Researcher: The target is the small hydrophilic protein from unclassified Streptomyces.
Target sequence: MTMGDEAAQQRKESEQRLLKAEHEVLGRENDLKDALRGDDPEAITRFRERLGEARRGLRNARGALER
Starting binder sequence: SKEKLKKKFKEIAEEYKKKNPKSPIFQVIVDMFLDVLEQGVDEDMSYEEVEEALDEVINDLSEFIAAKGDPKVEEDIKELKEKFLEIVKNQ

Backbone model:
């Protein structure tokens, strides 16, 4: 494995993490919206917190690509 | 200190919840704004990053804000966003 091959693999893995983080945010946004439509306070709190965690993960994944 | 800044944001959020105590969407938005600000403190987010995150909260929930159509709730959301951003800018 060459040094160019390792850099290409690391970039591919970082892009994969970014896609997964984006999907996680979309899923948690939909969960929160469903909880709001159902007027379920415990679900609203749970998915608000999970969306915040997913957005933090997305920011971290974006930062990793910019390095 | 980060702890003092978070406490300041929490106090402001609690004051704003009293402005529309029977508006569930307002209560959720205030809590989500607070989550953004606390995260911004922990991660040393820039003013622009915080502004974008607060706008994402509003955009994500725009259909629920519009469904109630309460001008006071909409005005109070904008006012709170501006108040939080002013504090971030002046740190």
């Amino acid at each position: 494995m060459t040094m160019g091959d390792e850099a290409a693999q690391q970039r591919k893995e970082s892009e994969q993490r970014l896609l997964k983080a984006e999907h996680e945010v979309l899923g948690r946004e939909n969960d929160l919206k469903d909880a709001l439509r159902g007027d379920d306070p415990e679900a609203i709190t749970r998915f608000r917190e999970r969306l915040g965690e997913a957005r933090r993960g997305l920011r971290n994944a974006r930062g990793a690509l910019e390095r | 200190s980060k702890e003092k800044l978070k406490k300041k944001f929490k106090e402001i959020a609690e004051e704003y919840k009293k402005k529309n105590p029977k508006s569930p969407i307002f209560q959720v938005i205030v809590d989500m704004f607070l989550d953004v600000l606390e995260q911004g403190v922990d991660e040393d987010m820039s003013y622009e990053e915080v502004e974008e995150a607060l706008d994402e909260v509003i955009n994500d929930l725009s259909e629920f804000i519009a469904a109630k159509g309460d001008p006071k709730v909409e005005e109070d959301i904008k006012e709170l966003k501006e108040k939080f951003l002013e504090i971030v800018k002046n740190q």
Everything said here about binding, structures and outcomes alike, is computed; none of it is measured. The first candidate makes the change Glu56Asp in the binder's helix 3. In the template, Glu56 has no steady contact with the target. Does trimming the side chain while keeping its negative charge matter?

Modeller: The change is predicted to be neutral, so the template stays as it is. Asp56 has no steady contact with the target either. Charge is kept and only a little length is lost, at a position that seems to take little part in the interface.

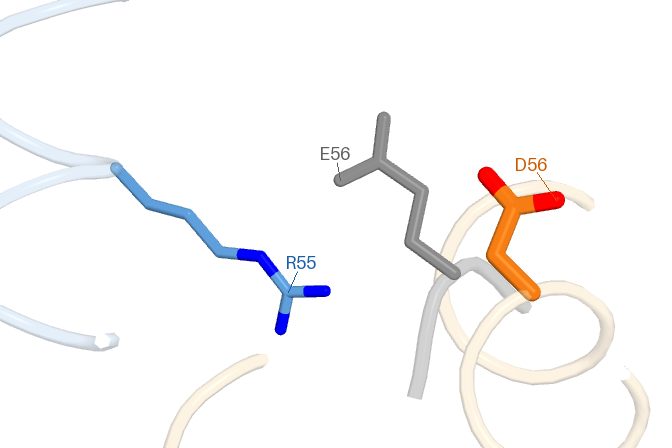
Close-up of the binder change Glu56Asp, with the old side chain in gray, the new one in orange and the target's Arg55 in blue. Throughout, dashed lines are the polar contacts of just the one model drawn; the text follows the consensus of the predictions, so the two can differ.

Researcher: Next is Pro24Lys, in the binder's helix 2. Pro24 touches nothing on the target steadily. What happens when a long, positively charged side chain takes its place?

Modeller: This candidate is predicted to bind far better, and it becomes the new template. Lys24 forms a salt bridge with the target's Asp39, which sits in a loop. Elsewhere, the binder's Val28 now packs against the target's Ile44. The likely reason is charge: a positive side chain meets a negative one where the binder previously offered nothing.

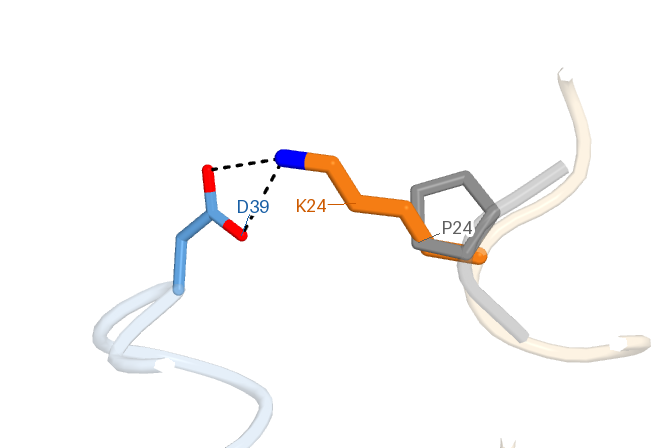
Close-up of the binder change Pro24Lys, with the target's Asp39.

Researcher: Staying in helix 2, the next candidate carries Met32Glu. Met32 rests against the target's Leu32 and Arg48. Glutamate is similar in length but negatively charged, so it could in principle appeal to the arginine while suiting the leucine less. Which side wins?

Modeller: The change is predicted to be strongly deleterious, with affinity expected to fall by a large margin. The template is unchanged. The modelling doesn't settle on a trustworthy placement for this candidate, so there are no new contacts to read and the cause stays uncertain. One possibility is that a full charge is poorly tolerated at a spot where the binder had an uncharged side chain against a leucine.

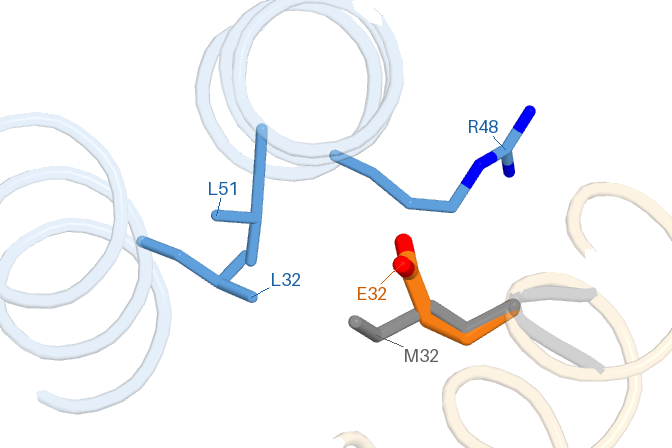
Close-up of the binder change Met32Glu, laid onto the earlier design's pose, with the target's Leu32, Arg48 and Leu51.

Researcher: Now helix 3, with Asp60Trp. Asp60 has a mixed position: it forms a salt bridge with the target's Arg55, yet it also lies against the target's Glu29, which has the same charge. Tryptophan removes the charge and adds a large aromatic surface.

Modeller: It is predicted to bind far worse, so Asp60 stays in the template. Trp60 does find partners, packing on the target's Glu29 and Leu51, but the salt bridge with Arg55 goes. Losses also appear away from the change: the binder's Gln39 gives up its hydrogen bonds to Arg59 and to the backbone of Gly52, and the binder's Glu43 no longer packs on Arg56. The bulk of tryptophan probably disturbs how the surrounding interface fits together.

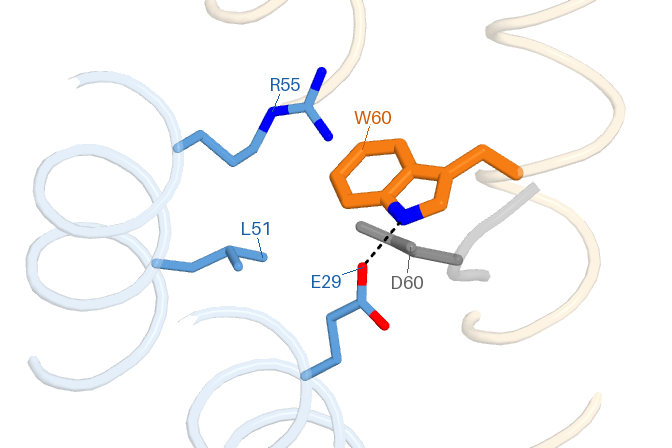
Close-up of the binder change Asp60Trp, with the target's Glu29, Leu51 and Arg55.

Researcher: The following candidate has Phe64Tyr, also in helix 3. Phe64 packs on three target residues: Lys33, Leu36 and Arg37. Tyrosine keeps the aromatic ring and adds one polar hydroxyl group, which makes it look like a modest change.

Modeller: Modest in chemistry, but not in the prediction: affinity is expected to drop sharply, and the template keeps Phe64. Of the three contacts, Tyr64 retains only the one with Leu36. The added polar group may fit badly at a position where the phenylalanine is nonpolar throughout.

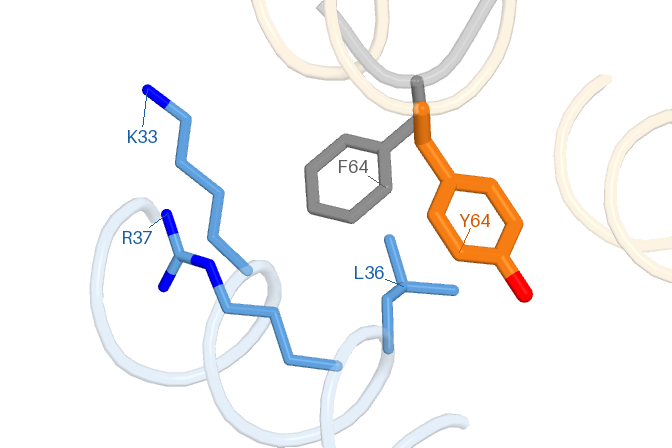
Close-up of the binder change Phe64Tyr, with the target's Lys33, Leu36 and Arg37.

Researcher: Back to position 60, this time with Asp60Asn. The template's Asp60 still has its salt bridge with the target's Arg55 and its uneasy closeness to Glu29. Asparagine is nearly the same size but uncharged, so it would give up both the attraction and the repulsion.

Modeller: This candidate is predicted to bind better, and it replaces the template. Asn60 still packs on Glu29. Elsewhere, the binder's Asp42 gains a salt bridge with the target's Arg56, and its Glu49 gains one with Arg59. There are losses too: Val28 leaves Ile44, Asp31 loses its salt bridge with Arg48, and Gln39 loses its hydrogen bond to the backbone of Gly52. Relief from the like charge of Glu29 is a plausible reason. Tryptophan also removes that charge, so a compact side chain seems to be needed as well.

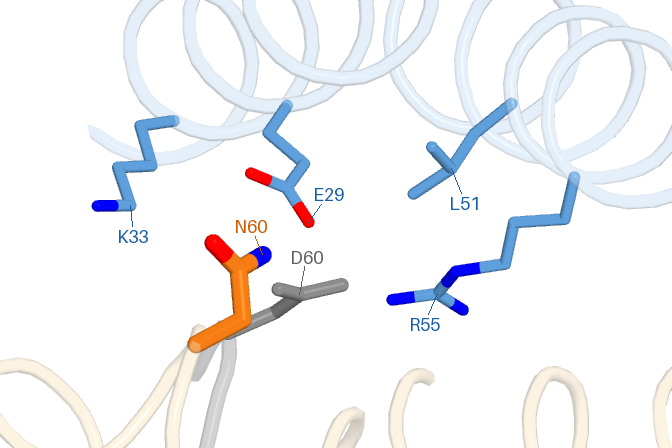
Close-up of the binder change Asp60Asn, with the target's Glu29, Lys33, Leu51 and Arg55.

Researcher: With Asn60 in the template, the next change is Asp31Trp in helix 2. Asp31 now packs on the target's Arg48 without a salt bridge. Could a large aromatic side chain cover that arginine more fully?

Modeller: The change is predicted to be strongly deleterious, and the template stays put. Trp31 does pack on Arg48, so the direct contact survives. Around it, the binder's Met32 shifts from the target's Leu32 to Leu51, and both Asp42 and Glu43 lose their salt bridges with Arg56. Tryptophan's size is the likely problem, since its neighbours' contacts rearrange.

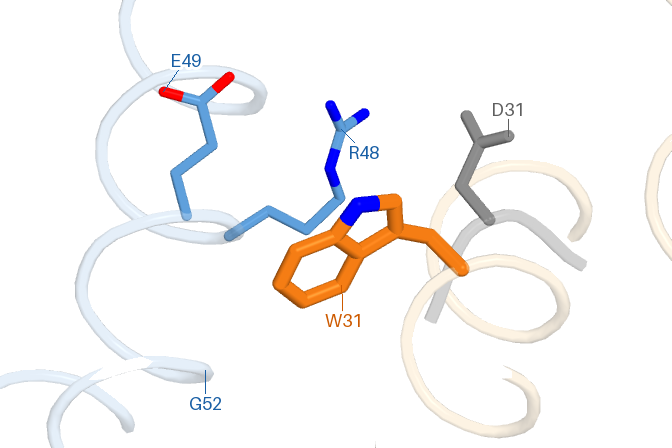
Close-up of the binder change Asp31Trp, with the target's Arg48, Glu49 and Gly52.

Researcher: Phe64Glu comes next. Phe64 still packs on the target's Lys33, Leu36 and Arg37. Two of those three are positively charged, so a glutamate might be welcome.

Modeller: Despite those charges, it is predicted to bind far worse, and Phe64 remains in the template. Glu64 packs only on Lys33. The backbone of the binder's Asn60 gains a hydrogen bond to Lys33, while the salt bridges from Asp42 to Arg56 and from Glu63 to Arg37 disappear. A charged side chain probably can't replace the nonpolar surface that phenylalanine lays over this patch.

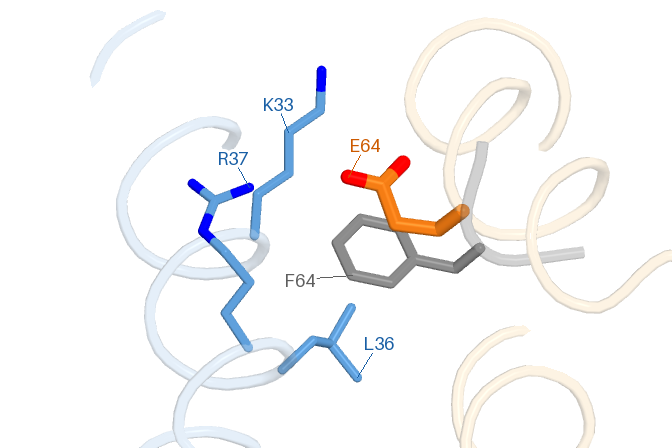
Close-up of the binder change Phe64Glu, with the target's Lys33, Leu36 and Arg37.

Researcher: Position 24 again, with Lys24Leu. In the template, Lys24 packs on the target's Asp39 and forms a salt bridge with it. Leucine would trade charge for a nonpolar side chain, and the target's Ile44 is in the same area.

Modeller: Affinity is expected to be greatly reduced, so Lys24 stays. Leu24 does pack on Ile44, but the link to Asp39 is gone, and so is the distant salt bridge between the binder's Asp42 and Arg56. The nonpolar contact apparently doesn't make up for losing the charge pairing.

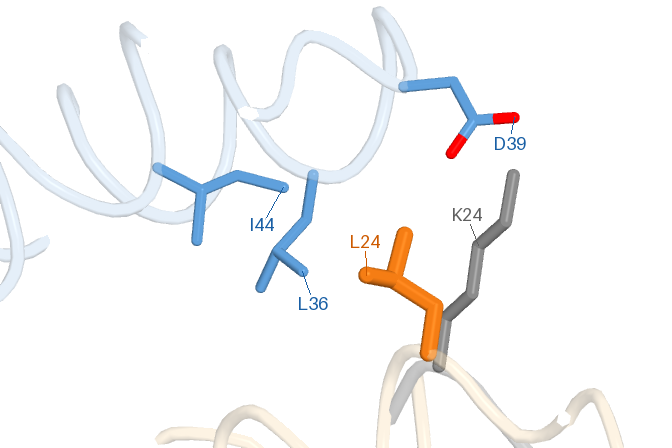
Close-up of the binder change Lys24Leu, with the target's Leu36, Asp39 and Ile44.

Researcher: In helix 3, consider Glu63Gln. Glu63 forms a salt bridge with the target's Arg37. Glutamine has almost the same shape but no charge, so this asks how much that salt bridge is worth.

Modeller: Not much, as far as the predictions show: the change is neutral, and the template is kept. Gln63 makes only slight contact with the target's Lys33 and Arg37. The contacts alone don't explain why losing a salt bridge costs so little.

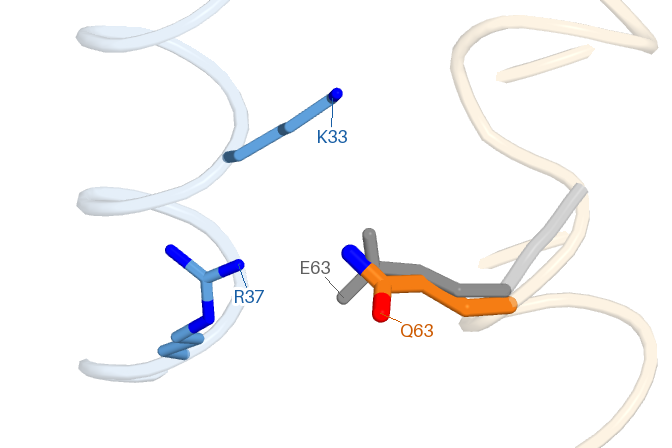
Close-up of the binder change Glu63Gln, with the target's Lys33 and Arg37.

Researcher: The same kind of swap can be made in helix 2 with Asp31Asn. Asp31 packs on the target's Arg48, and asparagine is close to it in size but uncharged.

Modeller: This one, too, is predicted to be neutral, leaving the template as it was. Asn31 packs on Arg48 just as Asp31 does. Since the template shows no salt bridge here, removing the charge probably gives up little.

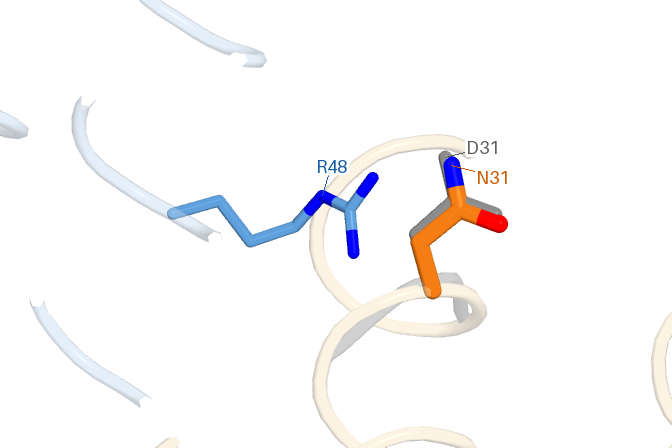
Close-up of the binder change Asp31Asn, with the target's Arg48.

Researcher: Now Lys24Ala. The lysine's partner is still the target's Asp39, and alanine cuts the side chain down to a stub.

Modeller: The candidate is predicted to bind far worse, and the template doesn't change. Ala24 has no steady contact with the target. Some other contacts are rearranged: Asp31 gains a salt bridge with Arg48, Met32 moves from Leu32 to Leu51, and Asp42 loses its salt bridge with Arg56. Alanine and leucine both remove the positive charge, which supports the inference that lysine's pairing with Asp39 is what counts, rather than merely the absence of proline.

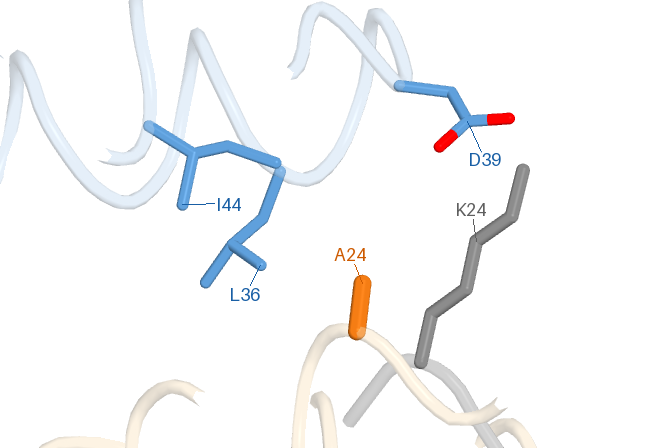
Close-up of the binder change Lys24Ala, with the target's Leu36, Asp39 and Ile44.

Researcher: Position 32 returns with Met32Gln. Met32 packs on the target's Leu32 and Arg48. Glutamine is polar, like the glutamate tried earlier, but carries no charge.

Modeller: It is predicted to be neutral, so Met32 stays in the template. Gln32 gives up Leu32, keeps its packing on Arg48 and adds a hydrogen bond to Arg55. The binder's Asp31 also gains a salt bridge with Arg48. The new polar contacts may offset the lost nonpolar one. Set beside the glutamate result, this hints that charge, more than polarity, is the difficulty here, although the two were tried in different templates.

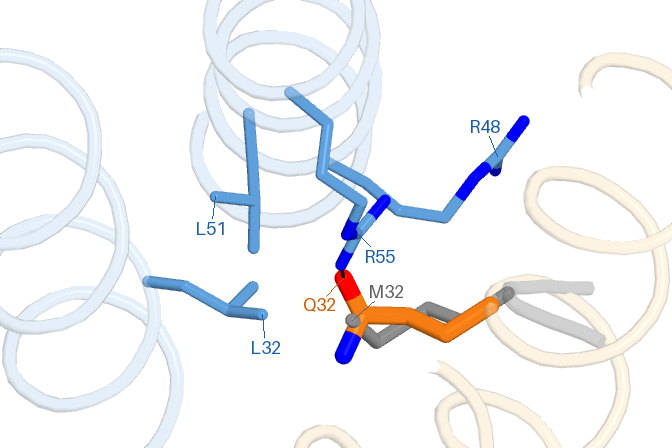
Close-up of the binder change Met32Gln, with the target's Leu32, Arg48, Leu51 and Arg55.

Researcher: The next change is Glu38Leu in helix 2. Glu38 only grazes the target's Arg56. Does a nonpolar side chain find anything better?

Modeller: It doesn't, and little seems to depend on it: affinity is expected to stay about the same, and the template is retained. Leu38 has no steady contact with the target. The binder's Asp42 loses its salt bridge with Arg56, a loss also seen in several much weaker candidates. Here it comes with no clear penalty, so that loss alone is a poor explanation for their results.

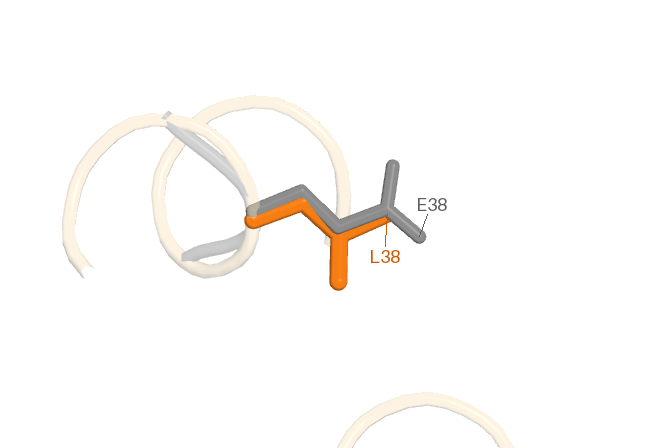
Close-up of the binder change Glu38Leu, where no target residue is close enough to be drawn.

Researcher: What about Glu56Lys, which reverses the charge in helix 3? Glu56 makes only slight contact with the target's Arg55.

Modeller: Predicted to be neutral, so the template stands. Lys56 lies at the edge of the target's Val25 and Glu29, touching both only lightly, and Asp31 gains a salt bridge with Arg48. Neither the shorter acid nor the reversed charge has a clear effect at position 56, probably because the side chain has so little contact with the target.

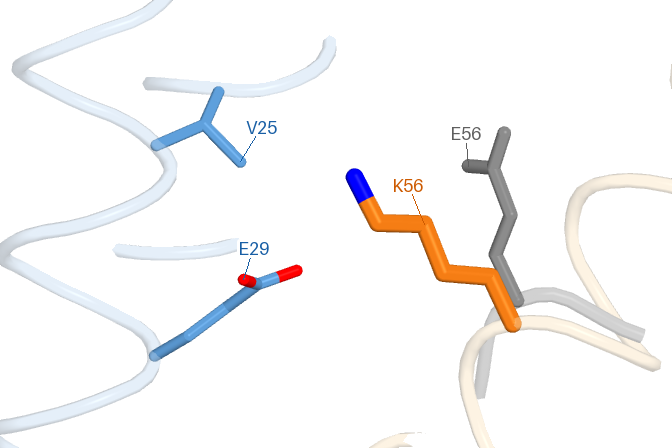
Close-up of the binder change Glu56Lys, with the target's Val25 and Glu29.

Researcher: Then Phe64Leu. Phe64 covers the target's Lys33, Leu36 and Arg37. Leucine stays nonpolar but is smaller and has no aromatic ring.

Modeller: It is predicted to bind worse, though not by the large margin seen with tyrosine or glutamate, and the template keeps Phe64. Leu64 still packs on all three target residues, and the binder's Val28 now packs on Leu36, while Asp42 loses its salt bridge with Arg56. The smaller, non-aromatic side chain probably fills this site less well.

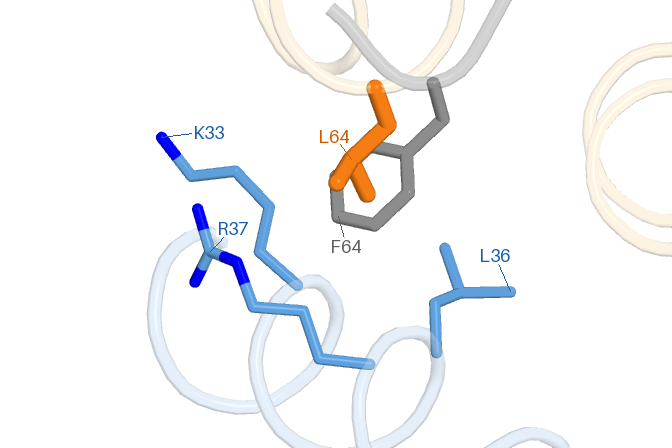
Close-up of the binder change Phe64Leu, with the target's Lys33, Leu36 and Arg37.

Researcher: Which design comes out best overall?

Modeller: The template that carries Pro24Lys and Asp60Asn. It is predicted to bind far better than the starting design, and its modelled interface is a confident one.
Final binder sequence: SKEKLKKKFKEIAEEYKKKNPKSKIFQVIVDMFLDVLEQGVDEDMSYEEVEEALDEVINNLSEFIAAKGDPKVEEDIKELKEKFLEIVKNQ

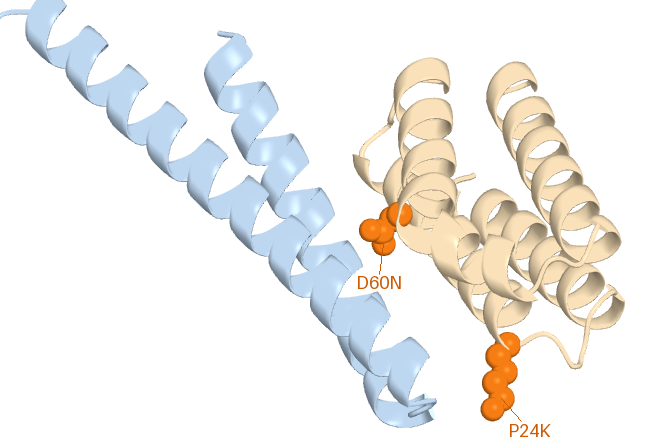
The whole final complex, with the target in pale blue, the binder in pale orange and the side chains that differ from the start as orange spheres.

Researcher: So what does this target want from a binder?

Modeller: The predictions favor a few well-matched positions. At 24, the binder needs a positive side chain: lysine pairs with the target's Asp39, and neither leucine nor alanine replaces it. At 64, they favor phenylalanine over the target's Lys33, Leu36 and Arg37. Leucine is a weaker substitute, while tyrosine and glutamate are much worse.

At 60, next to the target's Glu29, a compact, uncharged side chain looks best. Asparagine is favored over aspartate, and tryptophan is strongly disfavored. Position 31, against Arg48, accepts aspartate or asparagine but not tryptophan. Position 32 takes methionine or glutamine, whereas glutamate is predicted to be costly, for reasons the model can't show clearly.

Researcher: And the binder's many acidic residues?

Modeller: They suit a target surface rich in arginine. In the final model, Asp35 pairs with Arg48, Asp42 with Arg56, Glu43 with Arg56 and Arg59, Glu49 with Arg59, and Glu63 with Arg37. Only Glu63 is tested directly, and glutamine does about as well there, so no single salt bridge of this group should be assumed essential. Positions 38 and 56 tolerate the changes tried and look like poor places to seek gains.

What the predictions advise against is bulk at 31 or 60, negative charge at 32 or 64, and the loss of the positive charge at 24.